# Minibinder design against a Mucilaginibacter secretion system C-terminal sorting domain-containing protein

Target sequence: MKNSIKLAALLMLATTGVFAATPAKTTEPAKDEITVQSSAKNLLVGVSIQKETAGRAYVTFYDNNHNQVMTDFLPKNASVEKVYNLAELPYGTYTMAVASNKQVITKQIQVYKEFGKKTYVFLQ

Starting binder sequence: DDDDYDEFFFEVNGLTIKAVVFDGEYYYLKIDPNGIYSAFESPLDAKSEAEVRRIVEERLAAQ

Co-folded model of the target and the binder:
């Protein structure tokens, strides 16, 4: 079902009824805003998505071997704030990808031990 | 109104499980009592909600 409705197909249907000028609006300039906030002391990472356009959104964590270790699928029609707990991640390097429509933020995360305590840092 | 994914929730040992089916594959997350999501592994080898419940219950019981 999600594969059957493409933005381009919907816009082509719209042109049958009204106007040629509407095709100038087939490209939406509005962009979702993604914010990632660290709280390394508590092993927490916050993700905020301000949605301007309905569409697919998700948060994915990959390990250093490119295996998905977590994917959280998010509502396509709503802004969200999520908090993820990294305490269960083994020491190592991970990639967190946050995607909302065409907006993607990628963070490299190193989970390591500092002063006898697990913590993390963003590398990029 | 065609959703990108379907989701359902159930409880195991005081944890809320968010399960999702997307493109024929099932995923799950643990949500602690404070509403904080924990990371989890690859898609489950499941074909129904009932199988997801059984697999997750078995995994958490083995921990």
């Amino acid at each position: 079902m999600k594969n059957s409705i493409k933005l381009a197909a919907l816009l082509m249907l719209a042109t049958t009824g009204v106007f040629a000028a509407t095709p100038a609006k087939t490209t939406e300039p509005a962009k979702d805003e993604i914010t990632v906030q660290s709280s390394a002391k508590n092993l927490l990472v916050g993700v905020s998505i301000q949605k301007e356009t309905a569409g697919r959104a998700y948060v994915t964590f990959y390990d250093n071997n490119h295996n998905q270790v977590m994917t959280d699928f998010l509502p396509k029609n709503a802004s969200v704030e999520k908090v993820y707990n990294l305490a269960e991640l083994p020491y190592g390097t991970y990639t967190m990808a946050v995607a909302s429509n065409k907006q993607v933020i990628t963070k490299q995360i190193q989970v390591y031990k500092e002063f006898g305590k697990k913590t993390y840092v963003f590398l990029q | 109104d065609d959703d990108d994914y379907d989701e359902f929730f159930f409880e195991v040992n005081g944890l809320t499980i968010k399960a999702v089916v997307f493109d024929g594959e099932y995923y799950y997350l643990k949500i602690d009592p404070n509403g904080i999501y924990s990371a989890f592994e690859s898609p489950l080898d499941a074909k129904s909600e009932a199988e997801v419940r059984r697999i997750v219950e078995e995994r958490l019981a083995a921990q």

All structures and mutation effects described here come from computational prediction, not from measurement.

## Leu29 to Lys and Lys30 to Arg

Mutating binder Leu29 to Lys and Lys30 to Arg is predicted to weaken binding. In the parent sequence, so far the starting design, Leu29 lies against target Met70 and Asp72, while Lys30 forms a salt bridge with target Glu88. The variant cannot be placed reliably, and the two effects cannot be separated.

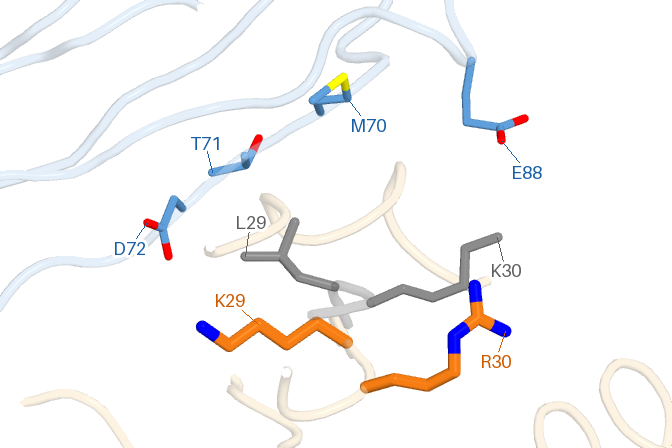
Leu29 to Lys and Lys30 to Arg near Met70, Thr71, Asp72 and Glu88, with old side chains gray, new ones orange and target residues blue. The close-ups each come from a single predicted structure, whose polar contacts are dashed; the text goes by what most predictions agree on, which may be fewer bonds.

## Phe40 to Val

Binder Phe40 to Val leaves predicted binding about the same. This loop residue makes backbone hydrogen bonds with target Val69 and Met70. Valine could do likewise, but the variant's placement is uncertain, and it is not kept.

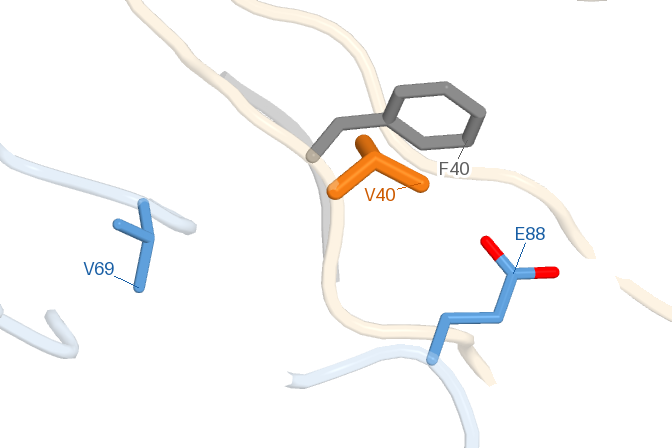
Phe40 to Val beside target Val69 and Glu88.

## Phe22 to Leu

The calculation is indifferent to Phe22 to Leu, in the binder's second strand, so the parent sequence stays. Phenylalanine touches target Arg56 and Phe73; leucine reaches only Phe73. Elsewhere, binder Asp3 gains a salt bridge to target Lys76, while binder Ala39 leaves target Met70.

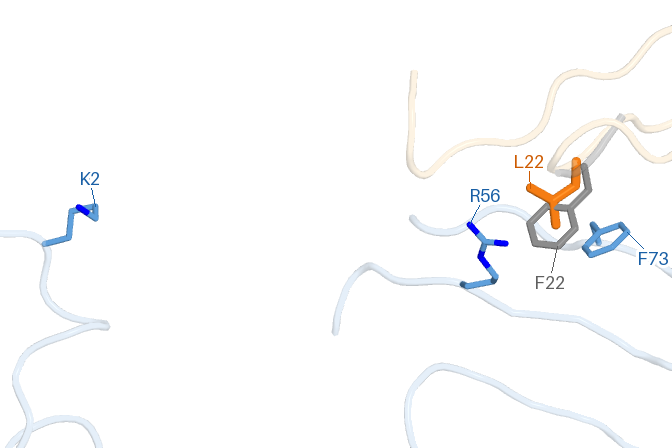
Phe22 to Leu with target Lys2, Arg56 and Phe73.

## Asp4 to Asn

Changing binder Asp4 to Asn has no clear predicted effect and is not retained. The loop aspartate only grazes target Arg56 and Lys76, so its charge may matter little, though the variant has no dependable modelled position.

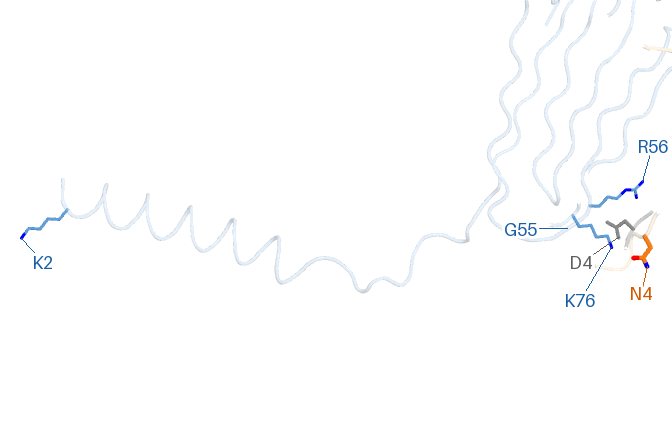
Asp4 to Asn near target Lys2, Gly55, Arg56 and Lys76.

## Tyr5 to Arg

Binder Tyr5 to Arg is disfavored by the calculation. The tyrosine rests on target Phe73 and Leu74, a nonpolar patch that probably suits a ring better than a flexible, charged chain. Where the variant sits is unclear.

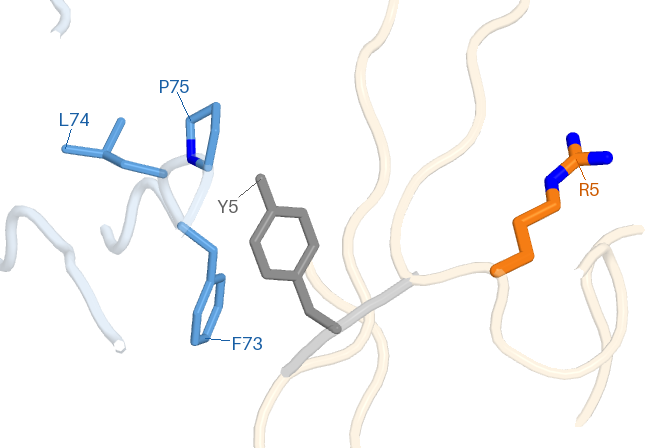
Tyr5 to Arg, overlaid on the parent's pose, with target Phe73, Leu74 and Pro75.

## Phe22 to Asp

With binder Phe22 to Asp, predicted binding is essentially unchanged. Aspartate still touches target Phe73 and replaces packing on target Arg56 with a salt bridge. The exchange appears even, and Phe22 stays.

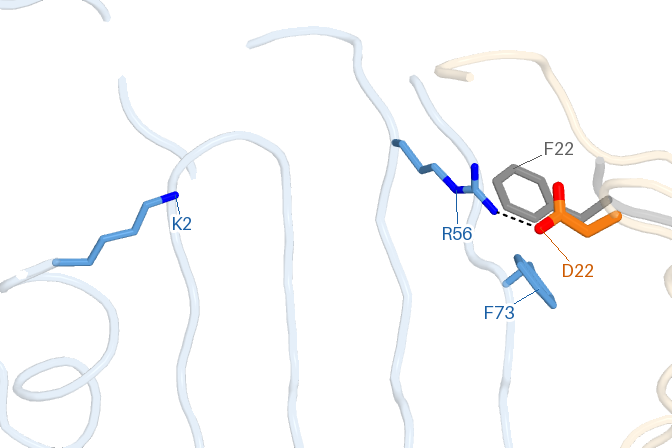
Phe22 to Asp with target Lys2, Arg56 and Phe73.

## Tyr37 to Ile

Binder Tyr37 to Ile is predicted to strengthen binding greatly, and this variant becomes the parent sequence. Tyrosine, in the fourth strand, contacts target Asp72, Lys82 and Tyr84 and hydrogen-bonds to Lys82. Isoleucine keeps the Tyr84 packing and the backbone hydrogen bonds to target Val83 and Asn85. Since the gain comes with fewer contacts, a plausible explanation is that a compact, strand-favoring side chain lets the two backbones pair more comfortably.

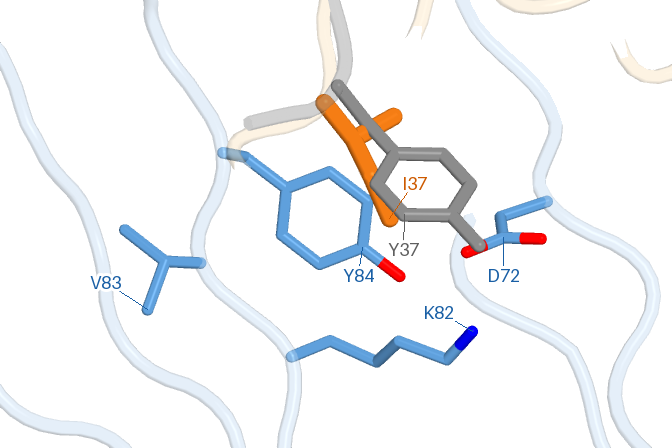
Tyr37 to Ile against target Asp72, Lys82, Val83 and Tyr84.

## Tyr5 to Gln

The calculation disfavors binder Tyr5 to Gln. In the new parent sequence, tyrosine both packs against target Phe73 and Leu74 and hydrogen-bonds to their backbone. Glutamine retains only the Phe73 packing, the binder shifts, and its Tyr27 loses Phe73. As with arginine, the missing ring is a likely cause.

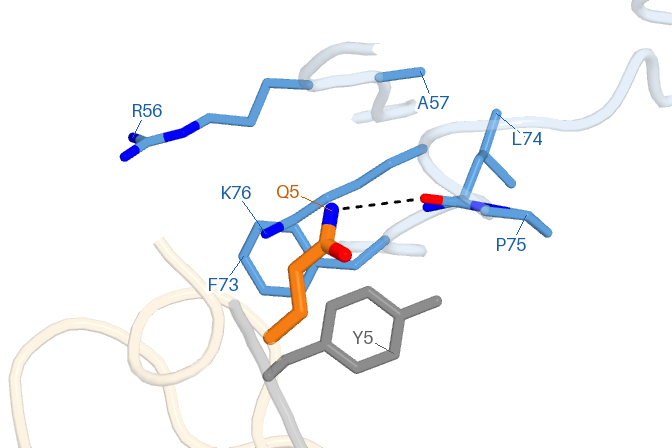
Tyr5 to Gln among target Arg56, Ala57, Phe73, Leu74, Pro75 and Lys76.

## Tyr27 to Phe and Ala39 to Tyr

Together, binder Tyr27 to Phe and Ala39 to Tyr are predicted to weaken binding. Without its hydroxyl, residue 27 in the third strand no longer holds steady contact with target Phe73. Tyr39 touches target Met70, as alanine does, so its bulk adds no new partner. Either mutation could be responsible.

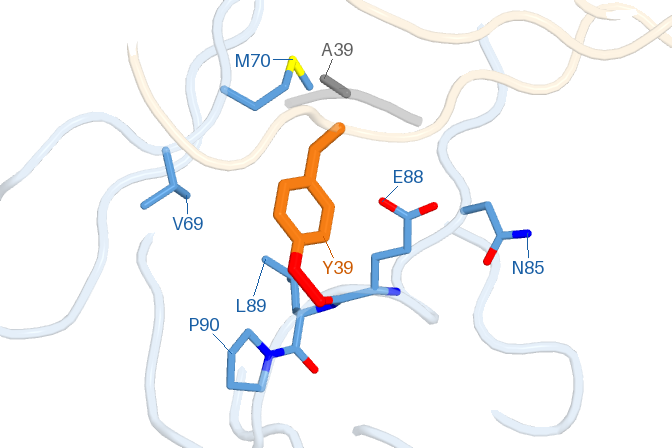
Ala39 to Tyr near target Val69, Met70, Asn85, Glu88, Leu89 and Pro90.

## Phe40 to Trp and Pro43 to Lys

The combination of binder Phe40 to Trp and Pro43 to Lys is favored by the calculation, and both are carried forward. In the parent sequence Phe40 packs only against target Glu88, whereas tryptophan also covers Val69, Leu89 and Pro90. Binder Ser38 and the Ala39 backbone gain hydrogen bonds to Glu88. Pro43 has no consistent target contact, and lysine merely brushes target Gln68. The broad indole ring is the likelier contributor, but neither mutation is tested alone.

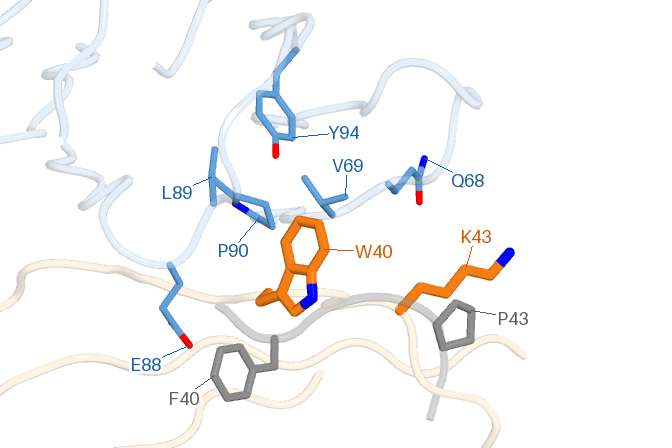
Phe40 to Trp and Pro43 to Lys with target Gln68, Val69, Glu88, Leu89, Pro90 and Tyr94.

## Tyr27 to Lys

Binder Tyr27 to Lys is predicted to weaken binding. Tyrosine lies on target Thr71 and Phe73; lysine instead hydrogen-bonds to target Gln68. The binder moves, giving its Trp40 new contacts but costing its Tyr5 the Phe73 hydrogen bond and Leu74 packing. Tyr27 may help hold this end of the interface in place.

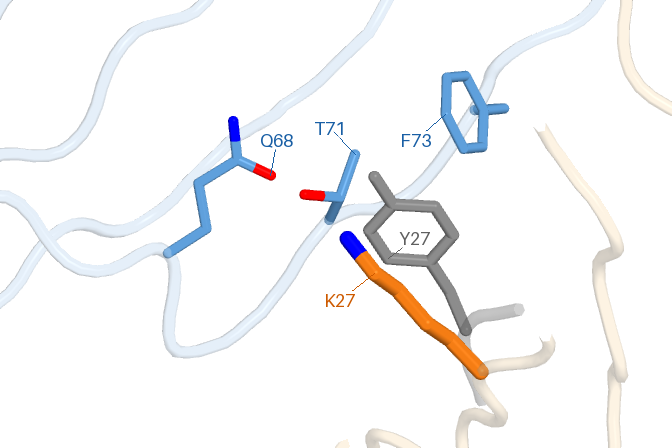
Tyr27 to Lys with target Gln68, Thr71 and Phe73.

## Leu29 to Met

Though conservative, binder Leu29 to Met is disfavored by the calculation. Leucine, in the third strand, touches target Met70, Thr71 and Asp72. Methionine loses Met70, and the hydrogen bonds from binder Ser38 and Ala39 to target Glu88 disappear. Leucine's branched shape seems to fit better than a linear chain.

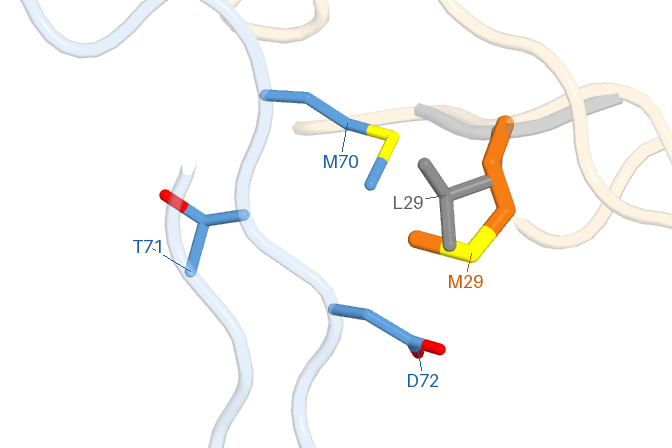
Leu29 to Met against target Met70, Thr71 and Asp72.

## Phe22 to Trp

Enlarging binder Phe22 to Trp is predicted to weaken binding. Both rings touch only target Phe73, while binder Leu29, Ser38 and Ala39 lose contacts with target Thr71, Glu88 and Met70, respectively. Since leucine and aspartate are tolerated in the starting design, excess bulk may be the problem.

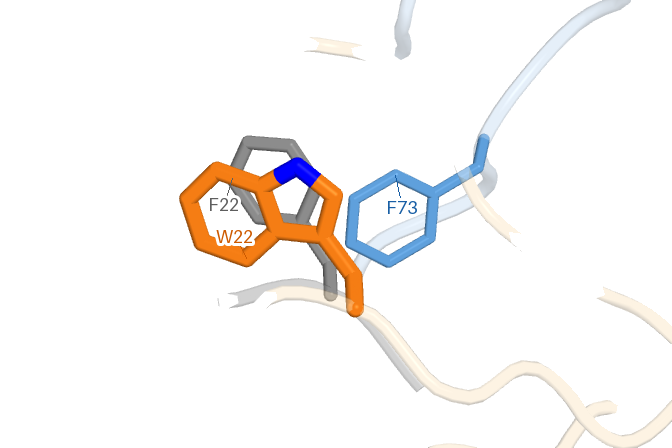
Phe22 to Trp beside target Phe73.

## Ala39 to Leu and Glu41 to Arg

Binder Ala39 to Leu with Glu41 to Arg is strongly disfavored by the calculation. Leucine extends beyond target Met70 to Phe61, Tyr84, Leu86 and Leu89 and pairs with the Asn85 backbone, but binder residues 38 and 39 lose their hydrogen bonds to target Glu88. Arg41 keeps glutamate's backbone pairing with target Val69. Crowding at 39 or charge reversal at 41 could outweigh the extra packing.

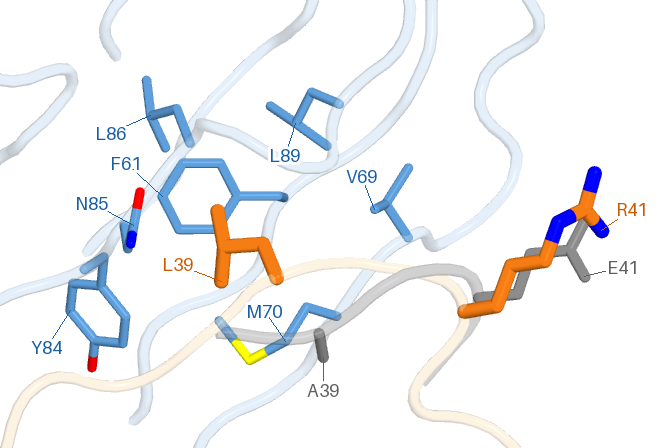
Ala39 to Leu and Glu41 to Arg with target Phe61, Val69, Met70, Tyr84, Asn85, Leu86 and Leu89.

## Tyr5 to Trp

Binder Tyr5 to Trp makes little difference to predicted binding and is not adopted. Tryptophan still covers target Phe73 and Leu74 but drops the hydrogen bonds to their backbone. Alongside the arginine and glutamine variants, this suggests that aromatic packing matters more than the hydroxyl.

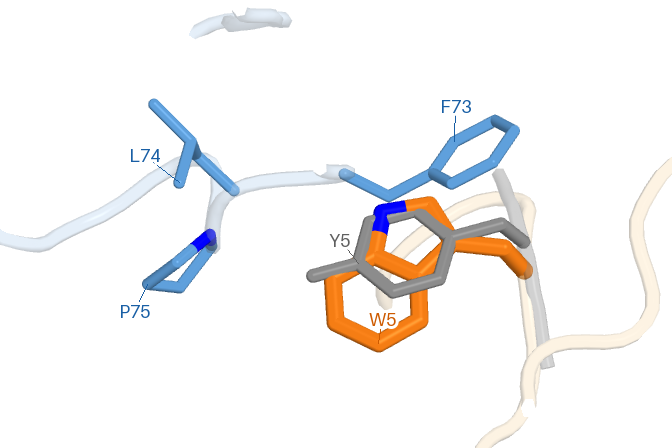
Tyr5 to Trp with target Phe73, Leu74 and Pro75.

## Ile36 to Leu

The calculation treats binder Ile36 to Leu as neutral, so isoleucine remains. Both fourth-strand side chains meet the hydrophobic target residues Leu44 and Val83. Leucine loses contact with target Asn85, apparently at little cost.

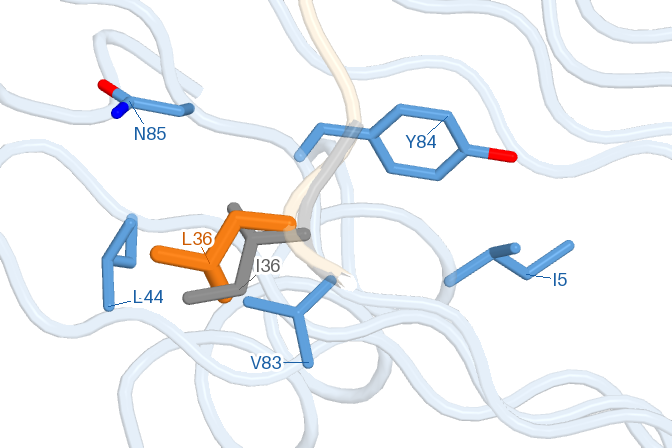
Ile36 to Leu near target Ile5, Leu44, Val83, Tyr84 and Asn85.

## Glu41 to Gln

Binder Glu41 to Gln is predicted to strengthen binding and joins the parent sequence. Its backbone pairing with target Val69 is unchanged, while neighboring binder Trp40 gains packing on target Tyr94. Removing the charge may help the loop settle, although residue 41's own contacts do not explain the gain.

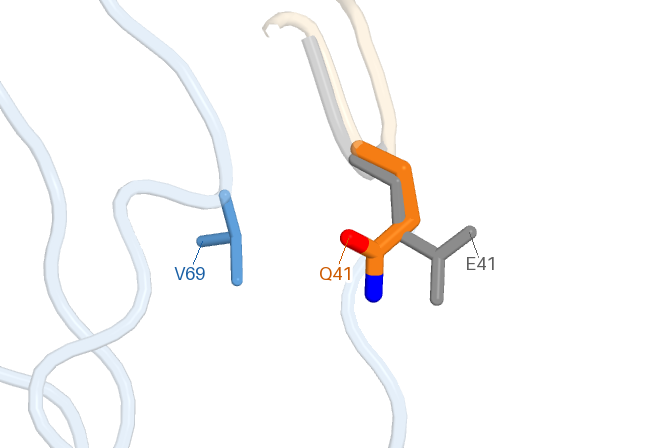
Glu41 to Gln beside target Val69.

## Tyr27 to His and Ile37 to Val

Pairing binder Tyr27 to His with Ile37 to Val is predicted to weaken binding substantially. Histidine gives up tyrosine's contacts with target Thr71 and Phe73. Valine preserves the backbone pairing and target Tyr84 contact but misses target Lys82, which isoleucine touches in this parent sequence. Both mutations remove packing, and their shares of the loss are unknown.

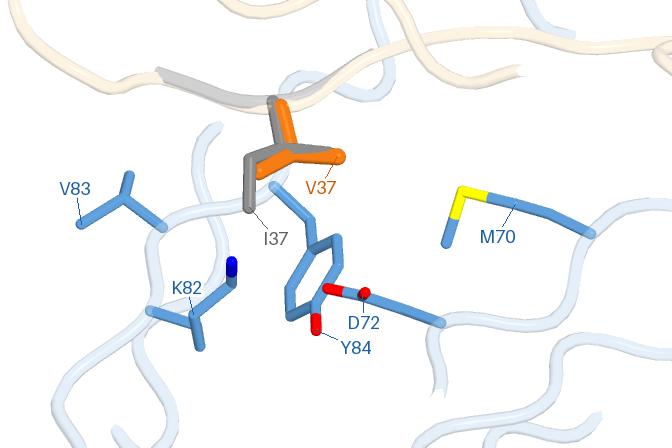
Ile37 to Val with target Met70, Asp72, Lys82, Val83 and Tyr84.

## The final design

The best design combines Tyr37 to Ile, Phe40 to Trp, Glu41 to Gln and Pro43 to Lys. It has a confidently modelled interface and is predicted to bind far more strongly than the starting design.

Final binder sequence: DDDDYDEFFFEVNGLTIKAVVFDGEYYYLKIDPNGIISAWQSKLDAKSEAEVRRIVEERLAAQ

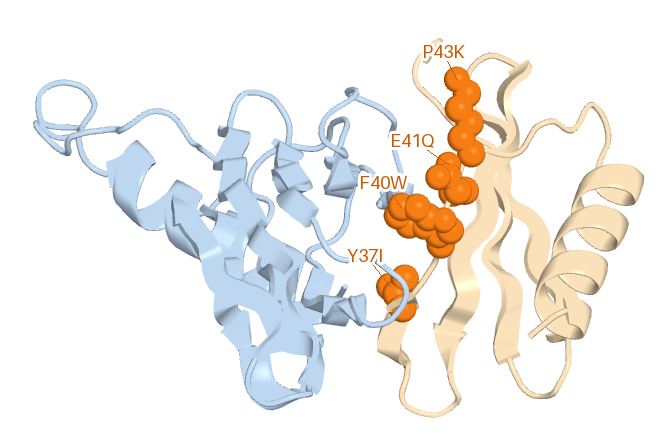
The final complex, with the target pale blue, the binder pale orange and mutated side chains as orange spheres.

## What the target wants

The predictions favor a binder that pairs its backbone with two target strands: residue 37 with Val83 and Asn85, and residues 41 and 42 with Val69. Isoleucine is much preferred to tyrosine at binder position 37, and either isoleucine or leucine suits 36. Neutral glutamine is preferred to glutamate at 41. Trp40, introduced with Lys43, covers the target's Val69, Glu88, Leu89, Pro90 and Tyr94.

Around target Phe73, the calculation favors an aromatic residue at binder position 5 and tyrosine at 27, while 22 tolerates smaller side chains. Leucine at 29 suits target Met70. Binder Lys18 forms a salt bridge with target Asp72 and Lys30 with Glu88, though neither is tested alone.

Mutations predicted to be worth avoiding are flexible polar residues at 5, lysine at 27, methionine at 29 and tryptophan at 22. Larger residues at 39 are also suspect, although they appear only in double mutants.